Side-chain replacements in a nanobody against a tautomerase family protein

The target was a tautomerase family protein from Pseudonocardiaceae, with this sequence: MPFVRITLSTDRPEPMRAAVAEGVRSALVSALGVPPDDRFQIVDAQPASAFHVDRHFLDGDRRDPVVVEITLTRGRTREMKLALYQAVVANLSEAGVRPDDVLILLRETEREDWSLGGGKMQLLDEDLIRKYGWSPAQD

The starting nanobody, numbered sequentially along its chain, was: QVQLQESGGGLVQAGGSLRLSCAVSGIAVSAAANYWYRQAPGKQRELVAIILLDGKAFYADSAKGRFTISRDNTKNTVYLQMDNLKPEDTAVYYCNARKGYVQYWGQGTQVTVSS

Predicted structure:
């Protein structure tokens, strides 16, 4: 059940922005086994002037940044996280995003940190866990 | 060497259809993301459609519902089916292939839509 926020400039054409969002969804499927239709994303297109990013940090070259923030439950290994980052970069390159432009922040949370409607903690509900086959990670 | 060659442009009346072809040599179309751009006189080149490696396609708002990007891996060719054409679709259309960080461009084909 990852929640994704993608921030990128309005200088990127709309079909490229849509392809970026699909690229992140596909990376979550391939690297983490997220169900294909489990998609919660906000694409936040901002003027290029709103981006204050150190262009050459770590000897990189960040010309038109794409910031990918992914919030998910705890339980993935370091190796799975690396595979996710690499899949995101590879998929976004198909949409014309340079690797140095991709910034990824992964935020791990506990199941109790999620309320997915009605003020309820659905990720702790045993009937819903069984119904949707959610991983028992962090048991 | 990688080469892209567009064909299928021409003059068509408004409401008509055209299918553009982009014959690719030197790489497999299945190994690249493929794009169609267009450039009208006096305007900047604009992205019209993308087809990703897995076959998913995305379109500019001006093209949604009227244009379809596709590819034929056996002919190593990318297509743009353009239906319900309008005078504002008049432009030179360019195909583009992206493999890794390298882009390959065709020479363009003229599409003219008369009212």

Every structure described here, like every gain, loss or tie in binding, was computed rather than measured.

1. Owing to K56->A in the binder's CDR2, the complex was predicted to weaken greatly. The lysine had rested against target E22 and formed a salt bridge with it, despite the nearby positive charge of target R25. Alanine offered neither the reach nor the charge, which may explain why no reliable binding arrangement emerged. The starting nanobody remained the working design.

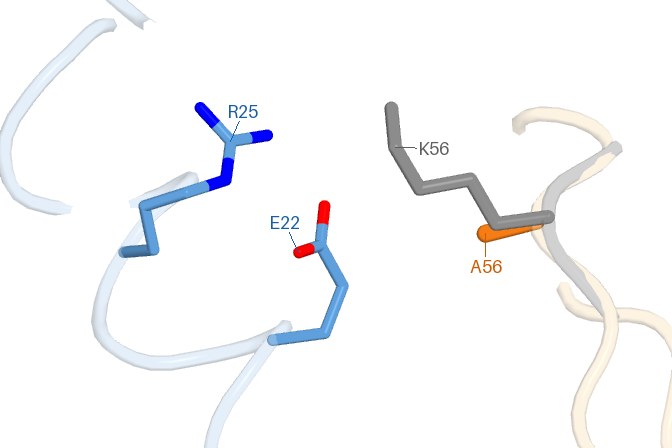
K56->A is shown beside target E22 and R25, with the old side chain gray, the new one orange and target residues blue. These views use one predicted model apiece and draw its polar contacts as dashes; the description keeps to bonds found in a majority of the models.

2. Had Y101->L been adopted in CDR3, the target would have been held far more weakly, according to the prediction. The tyrosine had lain against target S93 and P99, and with leucine the binder could not be placed with confidence. Aromatic rings often stack well on proline, so losing that flat face was a plausible cause. Y101 stayed.

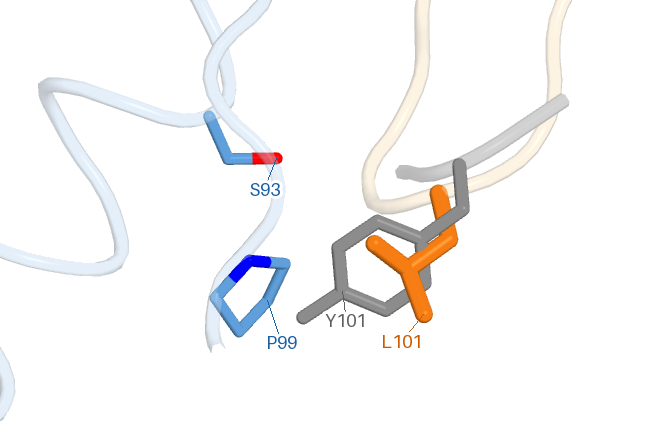
Y101->L is shown with target S93 and P99.

3. The Y35->E mutant, altered in CDR1, was expected to bind far less avidly than the working design. The tyrosine had hydrogen-bonded to the backbone of target E94 and G96. Glutamate kept no lasting contact, and the binder sat differently on the target. A carboxylate cannot donate a hydrogen bond as a hydroxyl can, which perhaps contributed. The replacement was dropped.

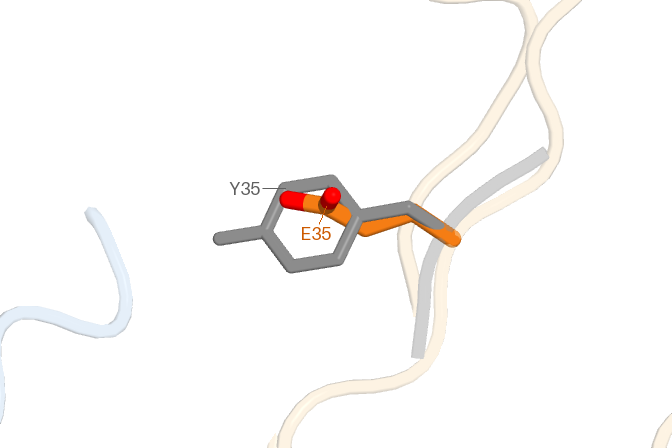
Y35->E is shown with the old binder laid onto the new pose and no target residue near enough to draw.

4. Probably, L52->K in CDR2 left the binder holding the target much less tightly, as modelled. Leucine had nestled against target A19 and E94, whereas the lysine design gave no trustworthy placement. A positive charge might have seemed attractive near a glutamate, but this spot apparently called for nonpolar packing. L52 was retained.

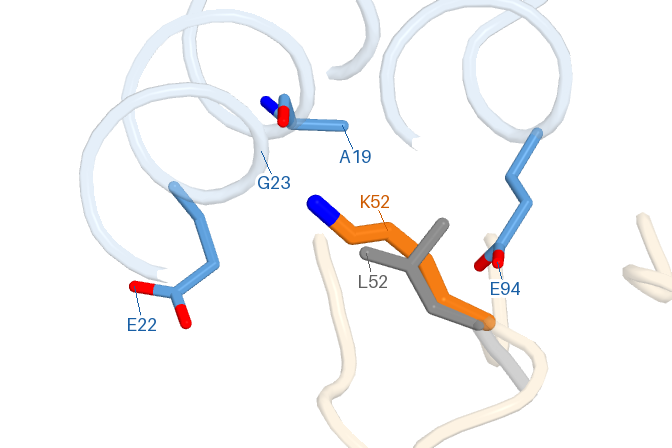
L52->K is shown laid onto the earlier design's pose, with target A19, E22, G23 and E94.

5. The verdict on I50->L in CDR2 was improved predicted binding. Both side chains leaned on P15 and M16 in a target helix, so the contacts alone did not explain the gain. Leucine branches farther from the backbone and may have fitted that surface more comfortably. This became the working design.

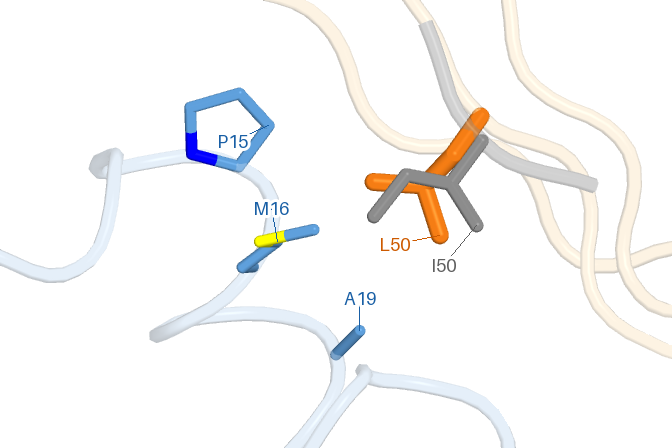
I50->L is shown with target P15, M16 and A19.

6. With Y35->D, the modelled complex weakened sharply. In the working design, the binder's tyrosine touched target M16 and hydrogen-bonded to the backbone of target E94. Aspartate, short and negatively charged, was presumably unable to do either job, and no dependable arrangement was found. Tyrosine stayed.

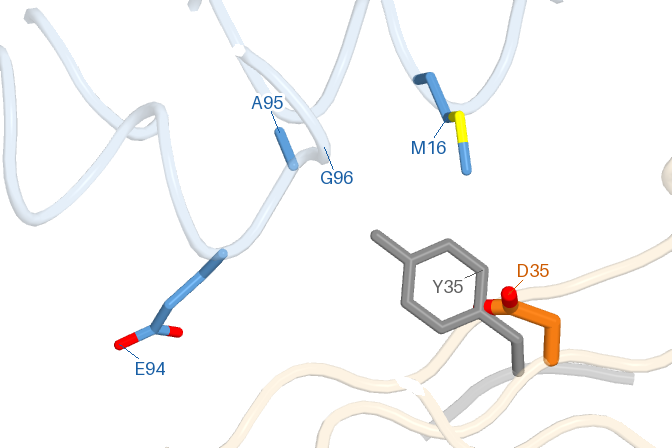
Y35->D is shown with target M16, E94, A95 and G96.

7. Had D54->E been adopted in CDR2, the predicted hold on the target would have been about equally tight. The aspartate had sat near the like-charged target E22, and the longer glutamate lay near target E94 as well. Binder K56 meanwhile exchanged one positive neighbor, target R25, for another, target R39. Lengthening the acid seemed to relieve no repulsion, and the working design stood.

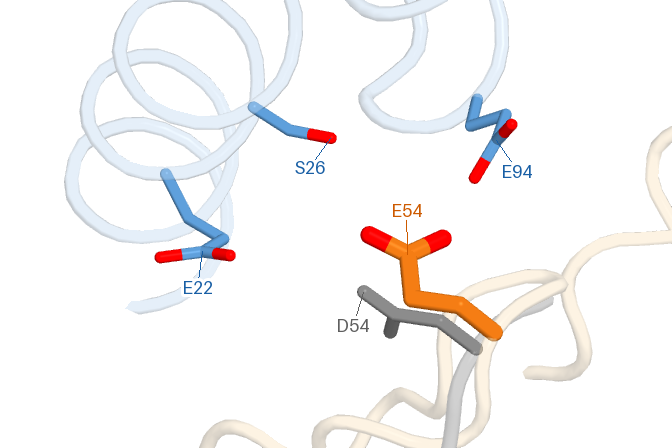
D54->E is shown with target E22, S26 and E94.

8. The Q103->E mutant, changed in CDR3, was predicted to bind more avidly than the working design. Neither glutamine nor glutamate made persistent contact with the target, so the contacts offered no explanation. An indirect effect on loop shape or overall charge was possible. E103 was carried forward with L50.

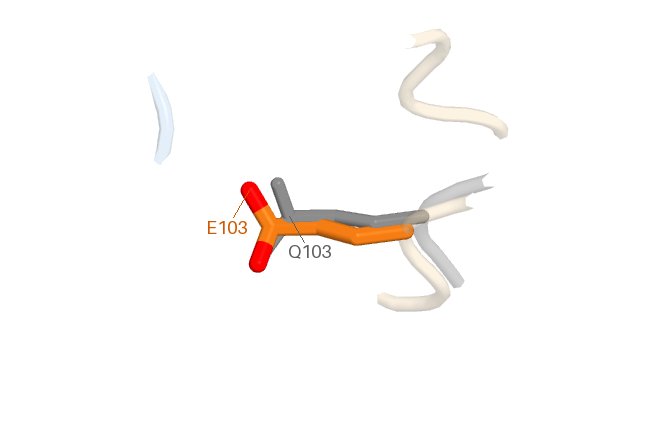
Q103->E is shown with no target residue close enough to draw.

9. Y35->L most likely left the binder with a far looser computed grip. Leucine only grazed target M16, where tyrosine had packed, and it lacked the hydroxyl for bonding to the backbone of target E94. Since a neutral residue fared badly like the acids, charge alone could not account for the losses here. The ring and hydroxyl together seemed important, and Y35 was kept.

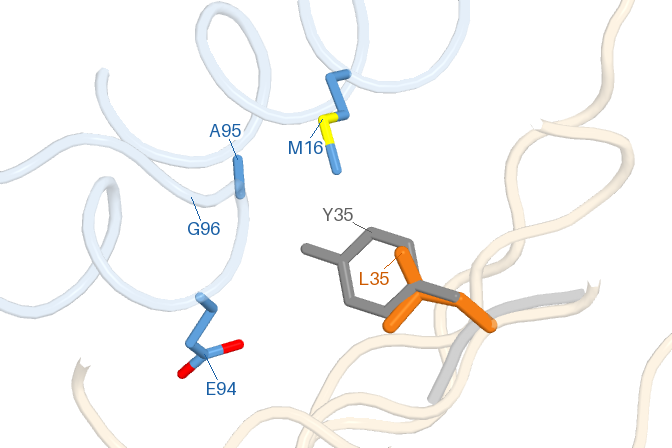
Y35->L is shown with target M16, E94, A95 and G96.

10. For K56->R, the verdict was greatly reduced predicted binding. In this working design, the binder's lysine lay against target E22 and near target R25, without a salt bridge. Arginine kept those neighbors and formed the bridge, while binder D54 no longer sat close to target E22. These seemingly helpful changes did not explain the loss, a reminder that a salt bridge guarantees nothing. Lysine stayed.

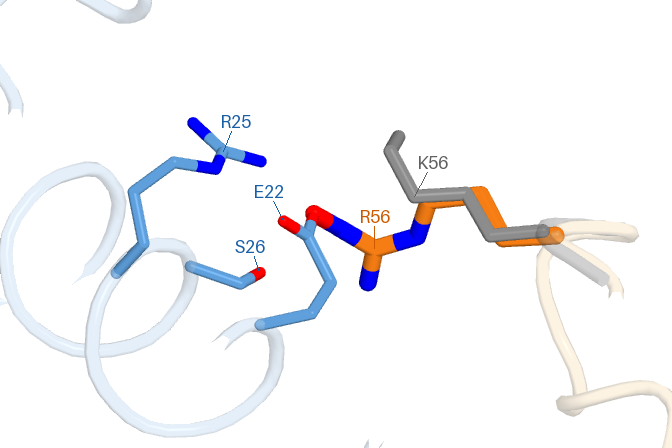
K56->R is shown with target E22, R25 and S26.

11. Owing to F58->L in CDR2, the computed complex became much weaker. The phenylalanine had spread across target P15, A18, A19 and E22, but leucine reached only the alanines. Binder L52 picked up contact with target E22, and binder K56 was no longer near target R25, yet these shifts did not compensate. The broad ring seemed necessary to cover this helix face, and it was retained.

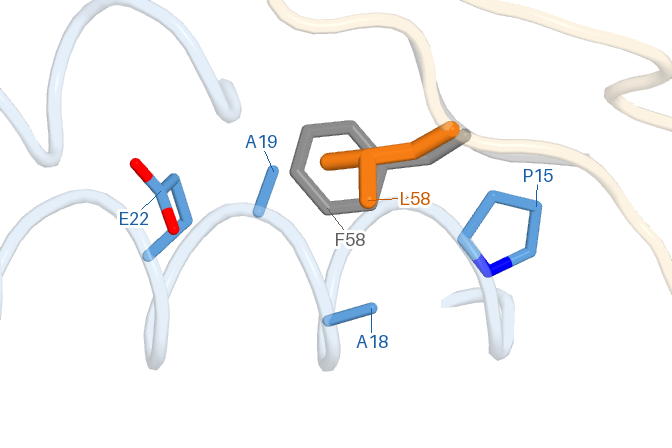
F58->L is shown with target P15, A18, A19 and E22.

12. With G100->Q in CDR3, the target was expected to be held about as tightly as before. Glycine had only brushed target S93, and glutamine did no more. The added side chain apparently found nothing useful at the edge of the interface, so the working design was unchanged.

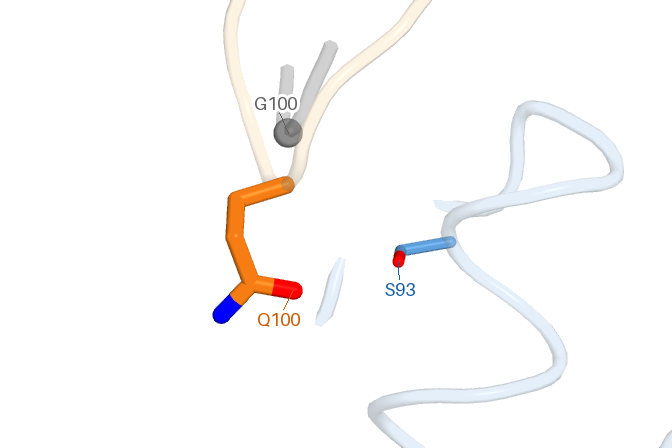
G100->Q is shown with target S93.

13. The Y59->R mutant, altered in CDR2, was predicted to bind less avidly than the working design. Both residues merely skimmed target E14 and P15, and arginine gained no salt bridge with the glutamate. The contacts left the decline unexplained, though tyrosine may have supported the binder's own structure. Y59 remained.

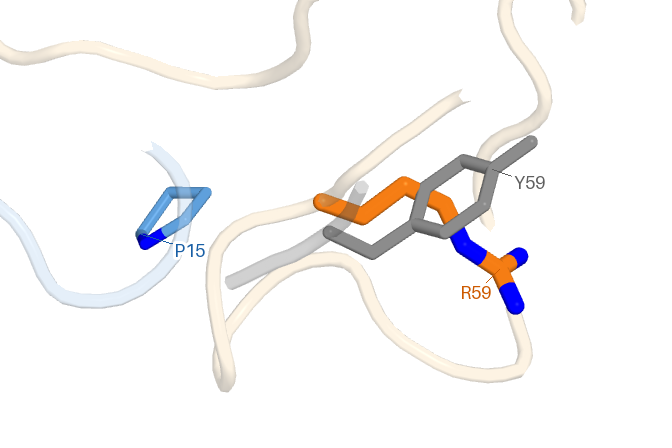
Y59->R is shown with target P15.

14. Judging by the prediction, L50->F left the binder attached far less tightly. Phenylalanine kept leucine's contacts with target P15 and M16 and extended to target A19, but binder L52 lost its own contact with that alanine. The larger ring may have crowded its neighbor. The working design kept L50.

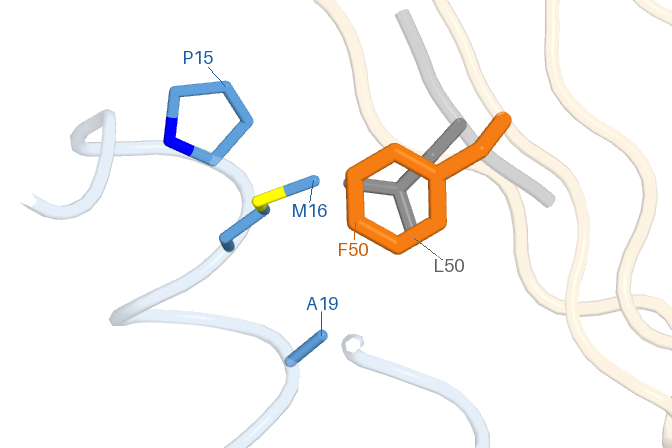
L50->F is shown with target P15, M16 and A19.

15. The computed verdict on D54->N was improved binding. Where the binder's aspartate had faced target E22 with a like charge, asparagine made a hydrogen bond to it. A neutral amide of similar size had plausibly turned repulsion into attraction, which the earlier glutamate could not do. Binder L52 also gained contact with target E22, while binder L50 lost touch with target M16. N54 joined the working design.

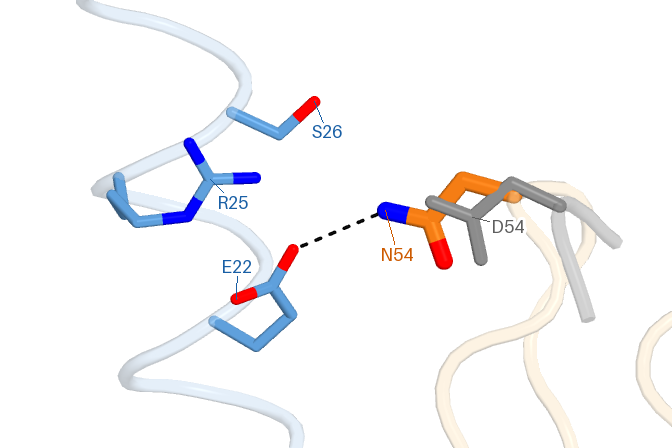
D54->N is shown with target E22, R25 and S26.

16. As a result of R98->Q in CDR3, the complex was predicted to weaken. Arginine had stretched along target E94 and G96, and glutamine traded that packing for a hydrogen bond to the backbone of target S93. The new bond apparently did not make up for the lost reach or positive charge. The replacement was set aside.

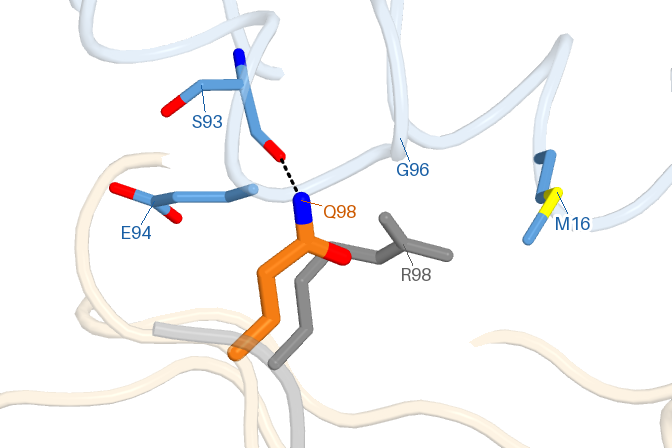
R98->Q is shown with target M16, S93, E94 and G96.

17. Had R98->K been adopted, the target would have been held about equally tightly in the modelled complex. Lysine kept arginine's contact with target G96 but not with target E94, and binder L50 regained target M16. Set beside the glutamine result, this suggested that a long, positive side chain mattered more than arginine itself. With no clear gain, R98 stayed.

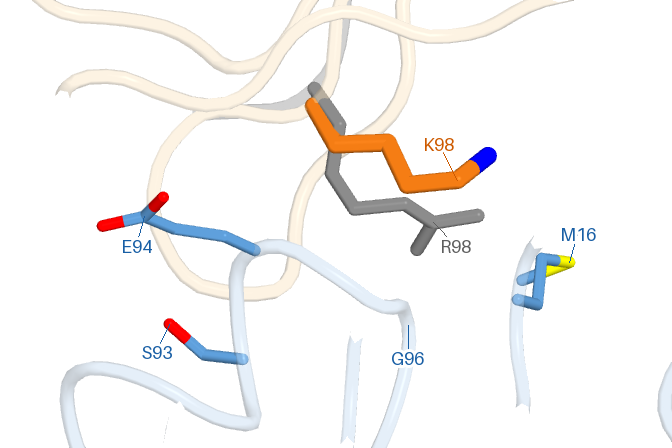
R98->K is shown with target M16, S93, E94 and G96.

The best design overall combined I50->L, Q103->E and D54->N. It was predicted to bind far better than the starting nanobody, and its interface was modelled with confidence.

Its sequence was: QVQLQESGGGLVQAGGSLRLSCAVSGIAVSAAANYWYRQAPGKQRELVALILLNGKAFYADSAKGRFTISRDNTKNTVYLQMDNLKPEDTAVYYCNARKGYVEYWGQGTQVTVSS

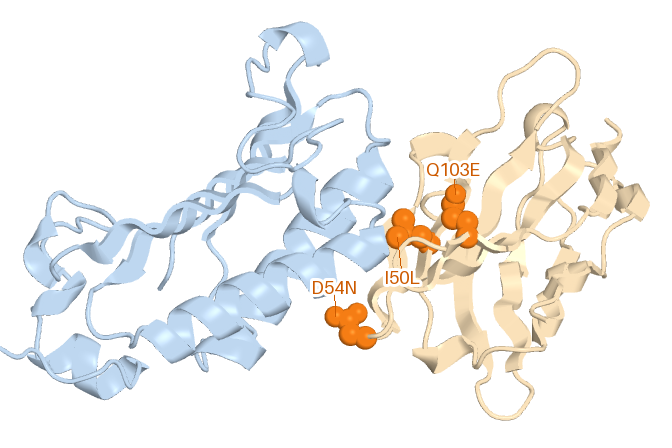
The whole final complex is shown with the target pale blue, the binder pale orange and the side chains that differ from the start as orange spheres.

Against the target helix bearing P15, A18, A19 and E22, the predictions favored a closely fitted nonpolar surface, with leucines at binder positions 50 and 52 and a broad aromatic ring at 58. Around target E22, they favored a neutral hydrogen-bonding amide at binder position 54, and lysine over either alanine or arginine at 56. Along the target stretch from S93 to P99, they favored tyrosines at binder positions 35 and 101 and a long positive side chain at 98. Glutamate was preferred at binder position 103 for reasons the contacts did not reveal. Binder A33, L47, L53 and K64 also met the target but were never varied.

The predictions argued against shrinking the binder's interface aromatics, enlarging position 50 to phenylalanine, placing lysine at 52 or arginine at 59, and leaving an acid beside target E22.